# Design review: a minibinder against HPr

The target was the phosphocarrier protein HPr from Bacillota, a component of the bacterial sugar phosphotransferase system.

Target sequence: MVSKKFVIENEQGLHMRPAGVLAKAVTKFESDVTIVYEDKKINAKSLLNIIGACIKCGSEIELVCEGPDEEAALAHATELIESGLGE

The site spanned two stretches of the target, E11 to R17 and L47 to C57. Their helical parts presented the hydrophobic M16, L47, L48 and I51 alongside R17 and N49, while the adjoining loops supplied E11, Q12, H15, C54, K56 and C57.

Starting binder, 86 residues: MKLIIIDIDKDGGPEVFEFTEDELLDSMRNLGLKNPDEFFEHLMKLFIDLFSPHYPITSSYRKYSDRMVFVVENKMMKSILILLLN

Predicted starting complex, target first:
């Protein structure tokens, strides 16, 4: 199990487009990928669950990866989040 | 049952997202919601909340016999939510 915390800097938060970039990226990995936000555990492979969490600009999230490729999943997701999830 | 979301960014063309009935039922279960009306109302509130912090928004809602449609827009982007009932 590996994890990292991020502050979401997307101006409109994790709306459809950045949420879709993240979900597509992490779906490729066998590991479970969970967003922890305000005591909620959100399946990061589910675009609908991500947008359902209403994660706004400036929010802190923790991305938790657990599985056989957990370090690769976290590294790839980190690269995308820190580069702005396509924005 | 099927959900379609059309996202239009000021700098990009439209993107279409489709969600299967299984994905919708999973989300409703996670939210503790039992029927499509409650689920769509949750989505409308959620999109209003996502759009509103930075810019004024406009929105509209219509319910038809076979679908519900919600449109929300600010100066940066627009979303069209369509929940097909059946």
């Amino acid at each position: 199990m590996v994890s990292k915390k991020f502050v979401i800097e997307n101006e409109q938060g994790l709306h459809m487009r950045p949420a879709g970039v993240l979900a597509k990226a992490v779906t490729k990995f066998e590991s479970d990928v969970t967003i922890v936000y305000e005591d909620k555990k959100i399946n990061a492979k589910s675009l609908l669950n991500i947008i359902g969490a209403c994660i706004k600009c400036g929010s802190e999230i923790e991305l938790v990866c657990e599985g056989p490729d957990e370090e690769a999943a976290l590294a790839h997701a980190t690269e995308l989040i820190e580069s702005g999830l396509g924005e | 049952m099927k959900l379609i979301i059309i996202d239009i960014d000021k700098d990009g063309g439209p993107e279409v997202f489709e969600f299967t009935e299984d994905e919708l039922l999973d989300s409703m279960r996670n939210l503790g919601l039992k029927n499509p009306d409650e689920f769509f109302e949750h989505l409308m509130k959620l999109f209003i909340d996502l759009f509103s912090p930075h810019y004024p928004i406009t929105s509209s809602y219509r319910k038809y016999s076979d679908r519900m449609v919600f449109v929300v827009e600010n100066k940066m982007m627009k979303s069209i939510l369509i929940l097909l009932l059946n």

All structures and outcomes here came from computational prediction, and real binding may differ.

## Round 1: D7E and F19W

Had D7E and F19W been adopted, predicted binding would have fallen far below that of the starting design. Binder D7 had lain against target M16 and made a backbone hydrogen bond to R17, while binder F19 had covered target M16, L47 and L48. Larger side chains may have crowded this surface, but the variant could not be placed reliably, and neither change was kept.

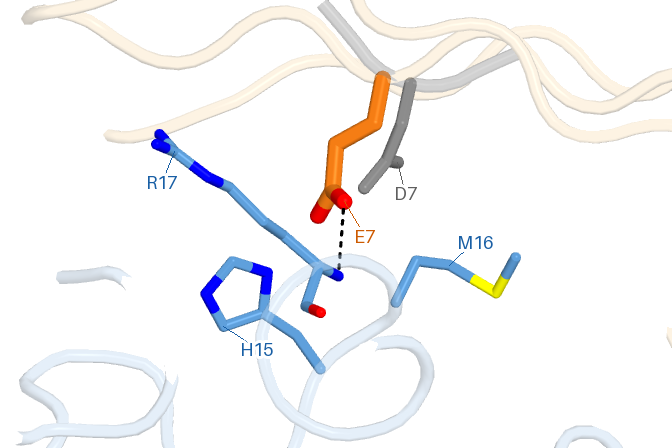
D7E near target H15, M16 and R17, with the old side chain gray, the new one orange and target residues blue. In every panel, a dashed line is a polar contact in that particular model; the text goes by what most predictions agree on, which may be fewer bonds.

## Round 2: L24Y and S27D

L24Y and S27D were assessed together, and the computed verdict was a loss against the starting design. In the binder's first helix, S27 had rested on target L48 and L24 had grazed it. A charge beside that leucine could be unfavorable, though no dependable pose emerged to support the idea.

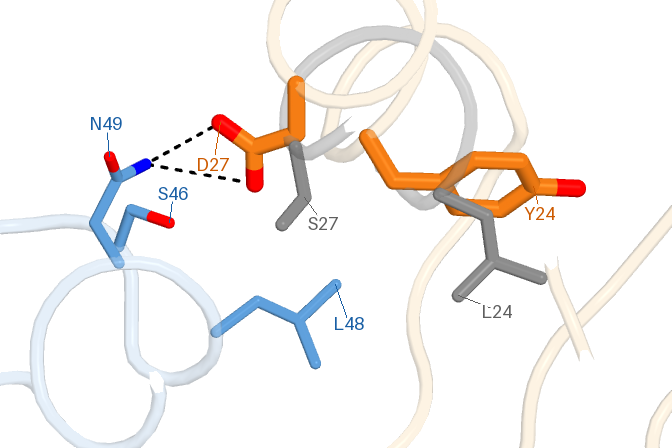
S27D and L24Y with target S46, L48 and N49.

## Round 3: E23V and L43A

With E23V and L43A in place, the binder was predicted to underperform the starting design, which remained the best so far. Both original residues had only brushed target L48. The variant's placement was uncertain, and such marginal contacts did not explain the loss.

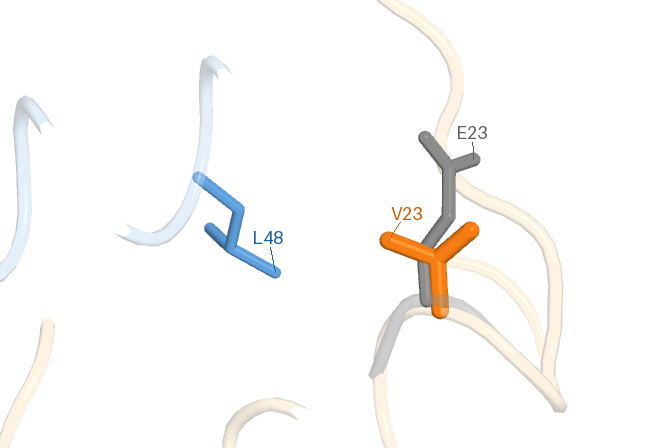
E23V near target L48, with the variant laid onto the earlier design's pose.

## Round 4: P53Q

P53Q on the binder sent predicted binding far above that of the starting design, and the change was carried forward. Proline, at the end of the binder's second helix, had scarcely reached target K56. Glutamine lay against target Q12 and K56 and hydrogen-bonded to the backbones of Q12 and C57. Its amide probably helped by bridging the two target loops.

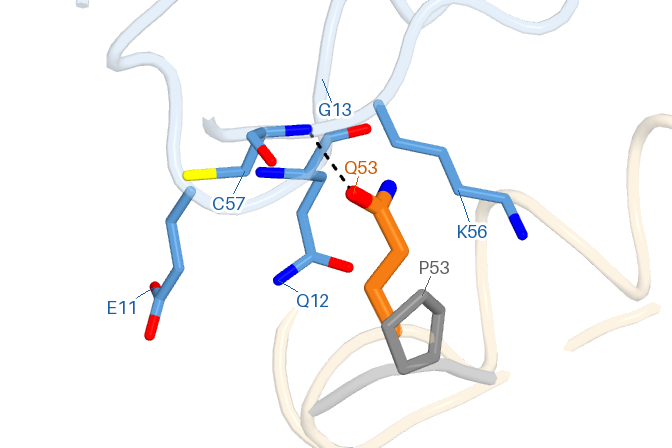
P53Q with target E11, Q12, G13, K56 and C57.

## Round 5: F17W

Due to F17W, the modelled interaction was weaker than in the best design so far. Binder F17, on the second strand, had sat against target M16 and L47. Tryptophan kept both and also reached target G20 and K24. The wider contact did not account for the loss, though the larger ring may have fitted less comfortably.

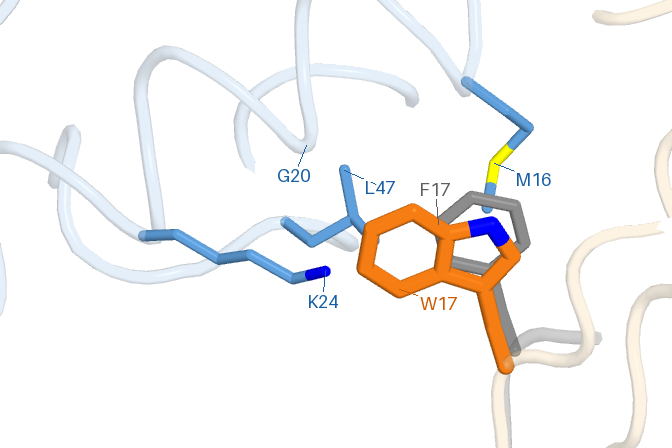
F17W with target M16, G20, K24 and L47.

## Round 6: H54M

Had H54M gone ahead, the best design so far would have remained much the better predicted binder. H54, in a binder loop, had leaned on target E11 and hydrogen-bonded to its backbone. Methionine preserved the contact without the bond, suggesting that the polar ring supplied something bulk alone could not.

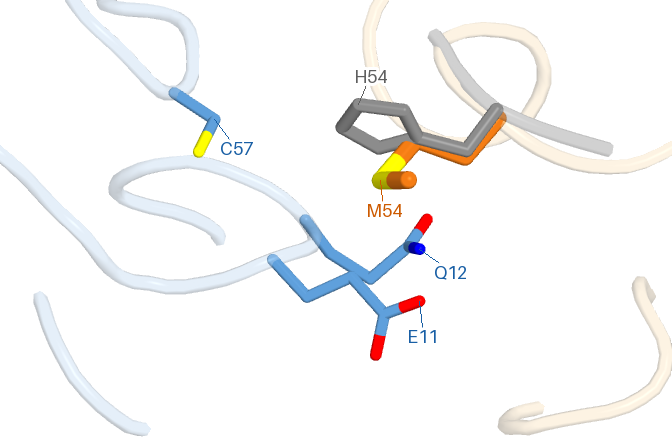
H54M with target E11, Q12 and C57.

## Round 7: L3V and Q53R

For L3V with Q53R, the computed verdict was a large loss against the best design so far. Binder position 3 lost its faint contact with target L48, and arginine at 53 only skimmed target E11 and Q12, giving up glutamine's bonds to the backbone.

The binder shifted, gaining contacts with target L48, N49 and G52 but losing some with M16 and I51. Losing the glutamine bridge was a plausible cause, although L3V was not tested separately.

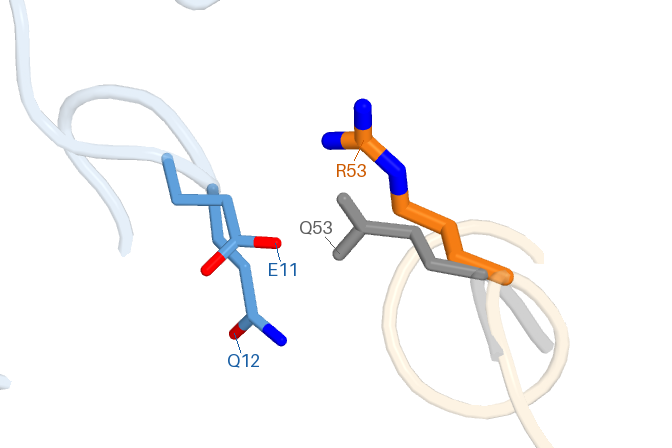
Q53R near target E11 and Q12, with the old binder laid onto the new pose.

## Round 8: M76N

With M76N in place, the binder roughly matched the best design so far in predicted binding, and the change was not retained. Both side chains at this loop position barely met target E11 and Q12, so there was probably little to gain or lose.

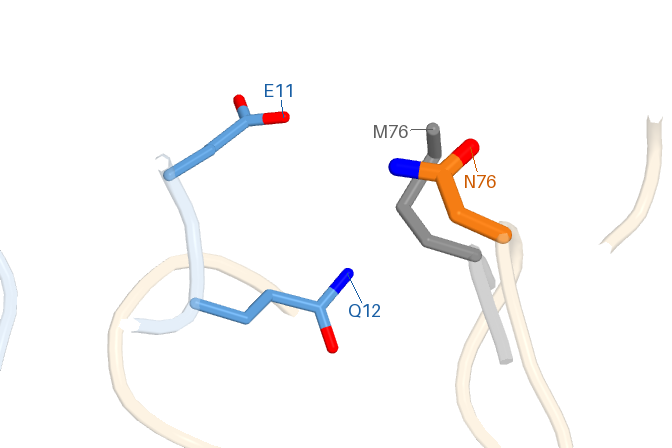
M76N with target E11 and Q12.

## Round 9: D9E and Y55R

D9E and Y55R on the binder brought predicted binding down from the best design so far. Binder E9 kept the salt bridge D9 had made with target R17 and lay against that residue, but also sat near the like charge of target E87. Binder R55 replaced tyrosine's hydrogen bond and packing at target E11 with a salt bridge. Elsewhere, binder D26 gained a hydrogen bond to target N49. Repulsion may have outweighed the gains, but neither change was isolated.

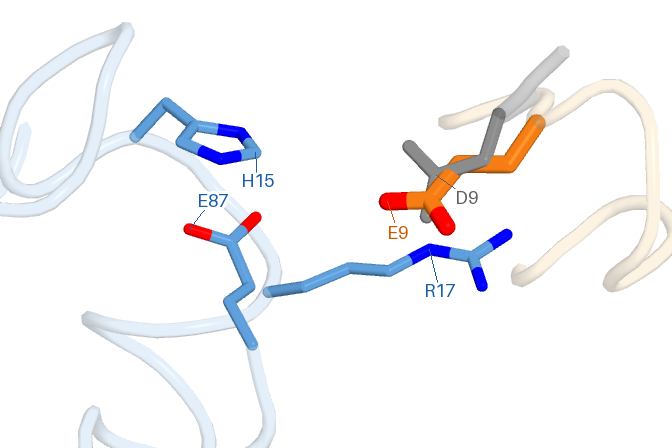
D9E with target H15, R17 and E87.

## Round 10: Q53S

Due to Q53S, the predicted interaction was severely undermined relative to the best design so far. Serine made only glancing contact with target K56, and the bonds to the target backbone at Q12 and C57 disappeared. Taken with proline and arginine, this suggested that the position needed both glutamine's reach and its amide.

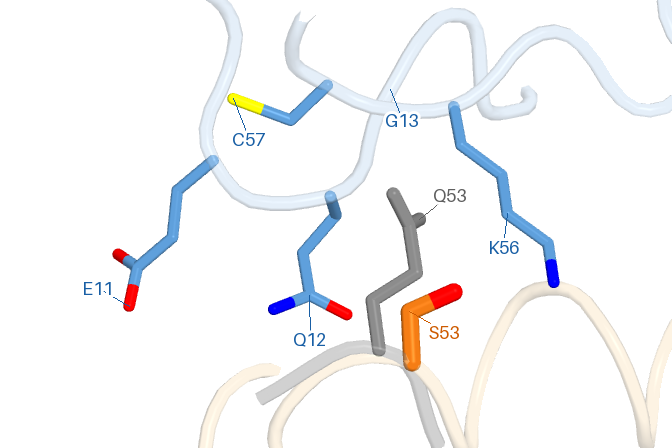
Q53S with target E11, Q12, G13, K56 and C57.

## Round 11: L50S

Had L50S been accepted, expected binding would have dropped far below the best design so far. Leucine, in the binder's second helix, had pressed against target C54, whereas serine merely grazed target Q12 and H15. Binder L46 also lost target G52, and binder Q53 lost its contact with target K56 and its bond to C57. The leucine appeared to help seat its neighbors.

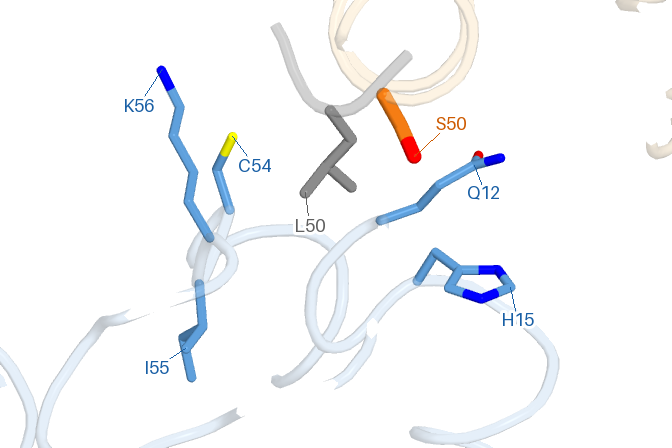
L50S with target Q12, H15, C54, I55 and K56.

## Round 12: Y55T

Y55T received a neutral computed verdict against the best design so far, and tyrosine stayed. Threonine gave up the hydrogen bond and packing at target E11 and hardly touched Q12. New contacts may have compensated: binder D49 met target K56, binder M76 met target Q12, and binder Q53 added a backbone hydrogen bond to that same glutamine.

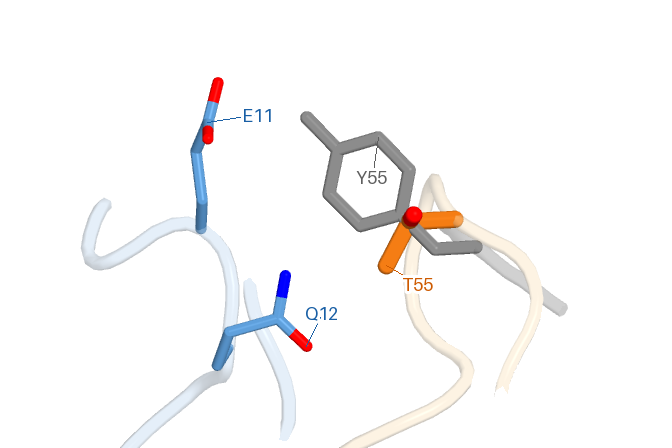
Y55T with target E11 and Q12.

## Round 13: G13N

With G13N in place, the binder was predicted to outperform the best design so far, and the change joined P53Q. In the P53Q design, binder G13 had only brushed target R17. Asparagine made a backbone hydrogen bond there, as glycine had in the starting design. The benefit may have come from steadying the binder's second strand, since asparagine is less flexible than glycine.

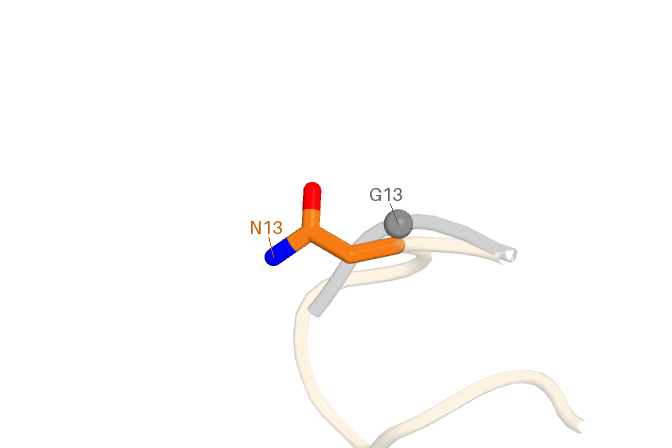
G13N, with no target residue close enough to be drawn.

## Round 14: E15N and D49L

E15N and D49L on the binder left predicted binding far below the best design so far. Binder E15 had formed a salt bridge with target R17, while asparagine found no stable partner. Binder L49 settled against target C54, which aspartate had only skimmed along with K56. The lost charge pair probably outweighed this packing, though the changes were only tested together.

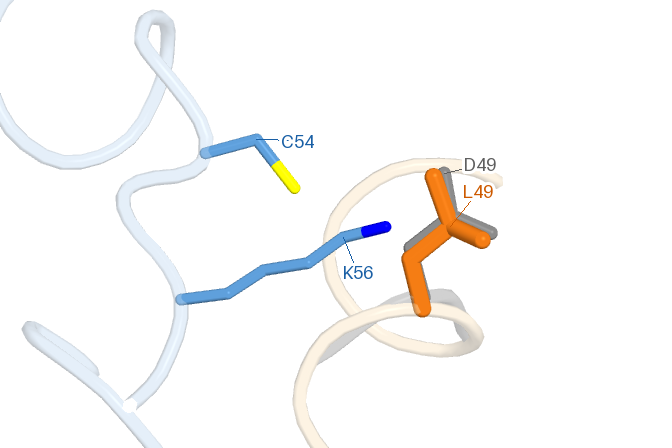
D49L with target C54 and K56.

## Round 15: L50T

Due to L50T, the modelled interaction weakened against the best design so far. Like serine, threonine lost target C54 and barely reached Q12 and H15. Binder F17 gained contact with target R17, but binder D7 and Q53 lost their packing against target M16 and Q12, respectively. Both small polar replacements thus pointed to a need for hydrophobic bulk.

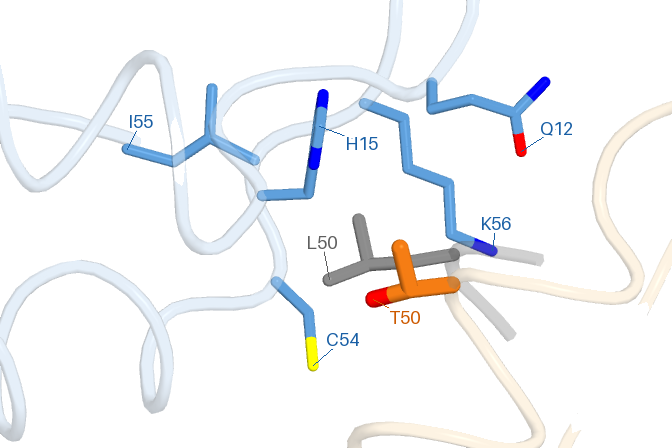
L50T with target Q12, H15, C54, I55 and K56.

## Round 16: L46V and D49A

When L46V and D49A went in, the variant was predicted to outperform the best design so far by a wide margin, and both were carried forward. Binder V46 kept leucine's contacts with target G52 and C54 and added I51. Binder A49, like aspartate, stayed at the fringe of target C54 and K56.

Elsewhere, binder D26 and S27 gained hydrogen bonds to target N49, and binder F39 met target L48. The smaller side chains may have let both binder helices settle better, but neither change could be credited alone.

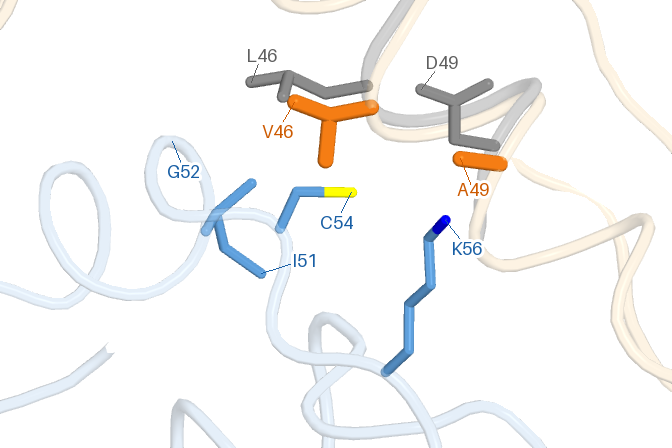
L46V and D49A with target I51, G52, C54 and K56.

## Round 17: L24F

L24F drew a neutral computed verdict against the best design so far and was set aside. Phenylalanine, like leucine, barely reached target L48. Binder D26 lost its hydrogen bond to target N49, suggesting that this bond was dispensable.

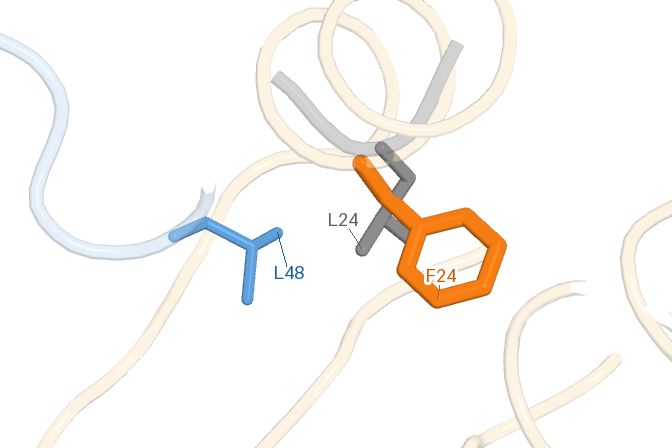
L24F with target L48.

## Round 18: D7Y

With D7Y in place, predicted binding was about level with the best design so far, so aspartate remained. Tyrosine lay across target H15, M16 and R17 but gave up the salt bridge and backbone hydrogen bond to R17. Binder F51 gained contacts with target Q12 and H15. Meanwhile, binder F19 lost target M16, binder V46 lost target I51, and binder Q53 lost its bond to the target's Q12 backbone. The exchanges apparently balanced.

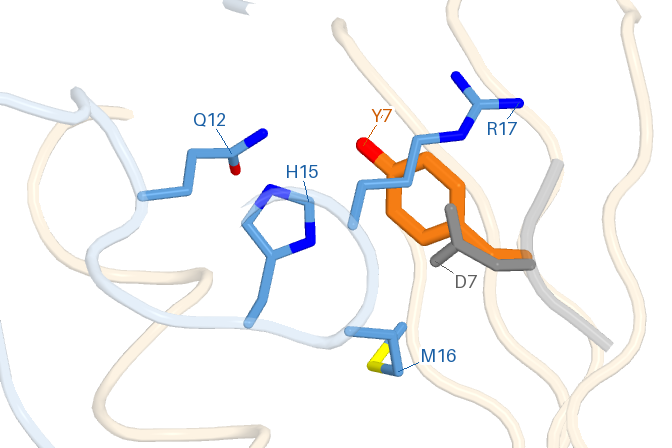
D7Y with target Q12, H15, M16 and R17.

## The resulting design and the target's preferences

The best design overall came from round 16 and carried G13N, L46V, D49A and P53Q. It was predicted to bind far better than the start, with a confidently modelled interface.

Final sequence: MKLIIIDIDKDGNPEVFEFTEDELLDSMRNLGLKNPDEFFEHLMKVFIALFSQHYPITSSYRKYSDRMVFVVENKMMKSILILLLN

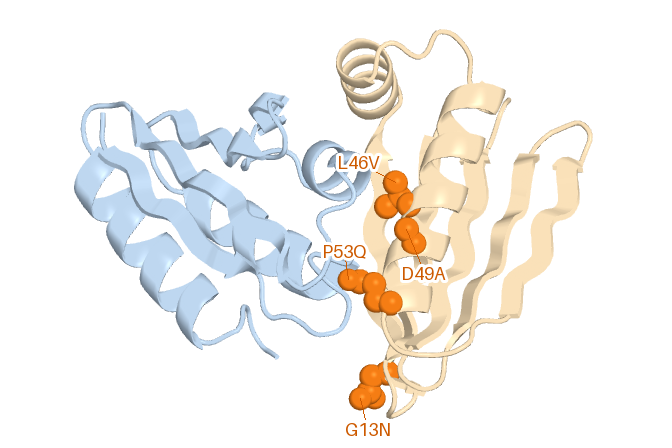
The whole final complex, with the target pale blue, the binder pale orange and side chains that differ from the start as orange spheres.

The predictions favored a hydrophobic center, with binder I5, F17, F19, F39 and F47 covering target M16, L47, L48 and I51. Near target C54, they favored leucine at binder position 50 and the compact pair V46 and A49.

Around that center, they favored well-placed polar groups: binder Q53 bonding to the target backbone at Q12 and C57, and binder H54 to the backbone of target E11. Target R17 was met by the binder's acidic D7, D9 and E15 and by a backbone bond from N13. Binder positions 7, 24, 55 and 76 each tolerated a substitution without benefit.

On the binder, the predictions argued against small polar residues at 50, proline or serine at 53, methionine at 54 and tryptophan at 17. Less certainly, because the changes came in pairs, they also disfavored arginine at 53, removing the acid at 15, lengthening the one at 9, and adding bulk at 19 or charge at 27 beside target L48.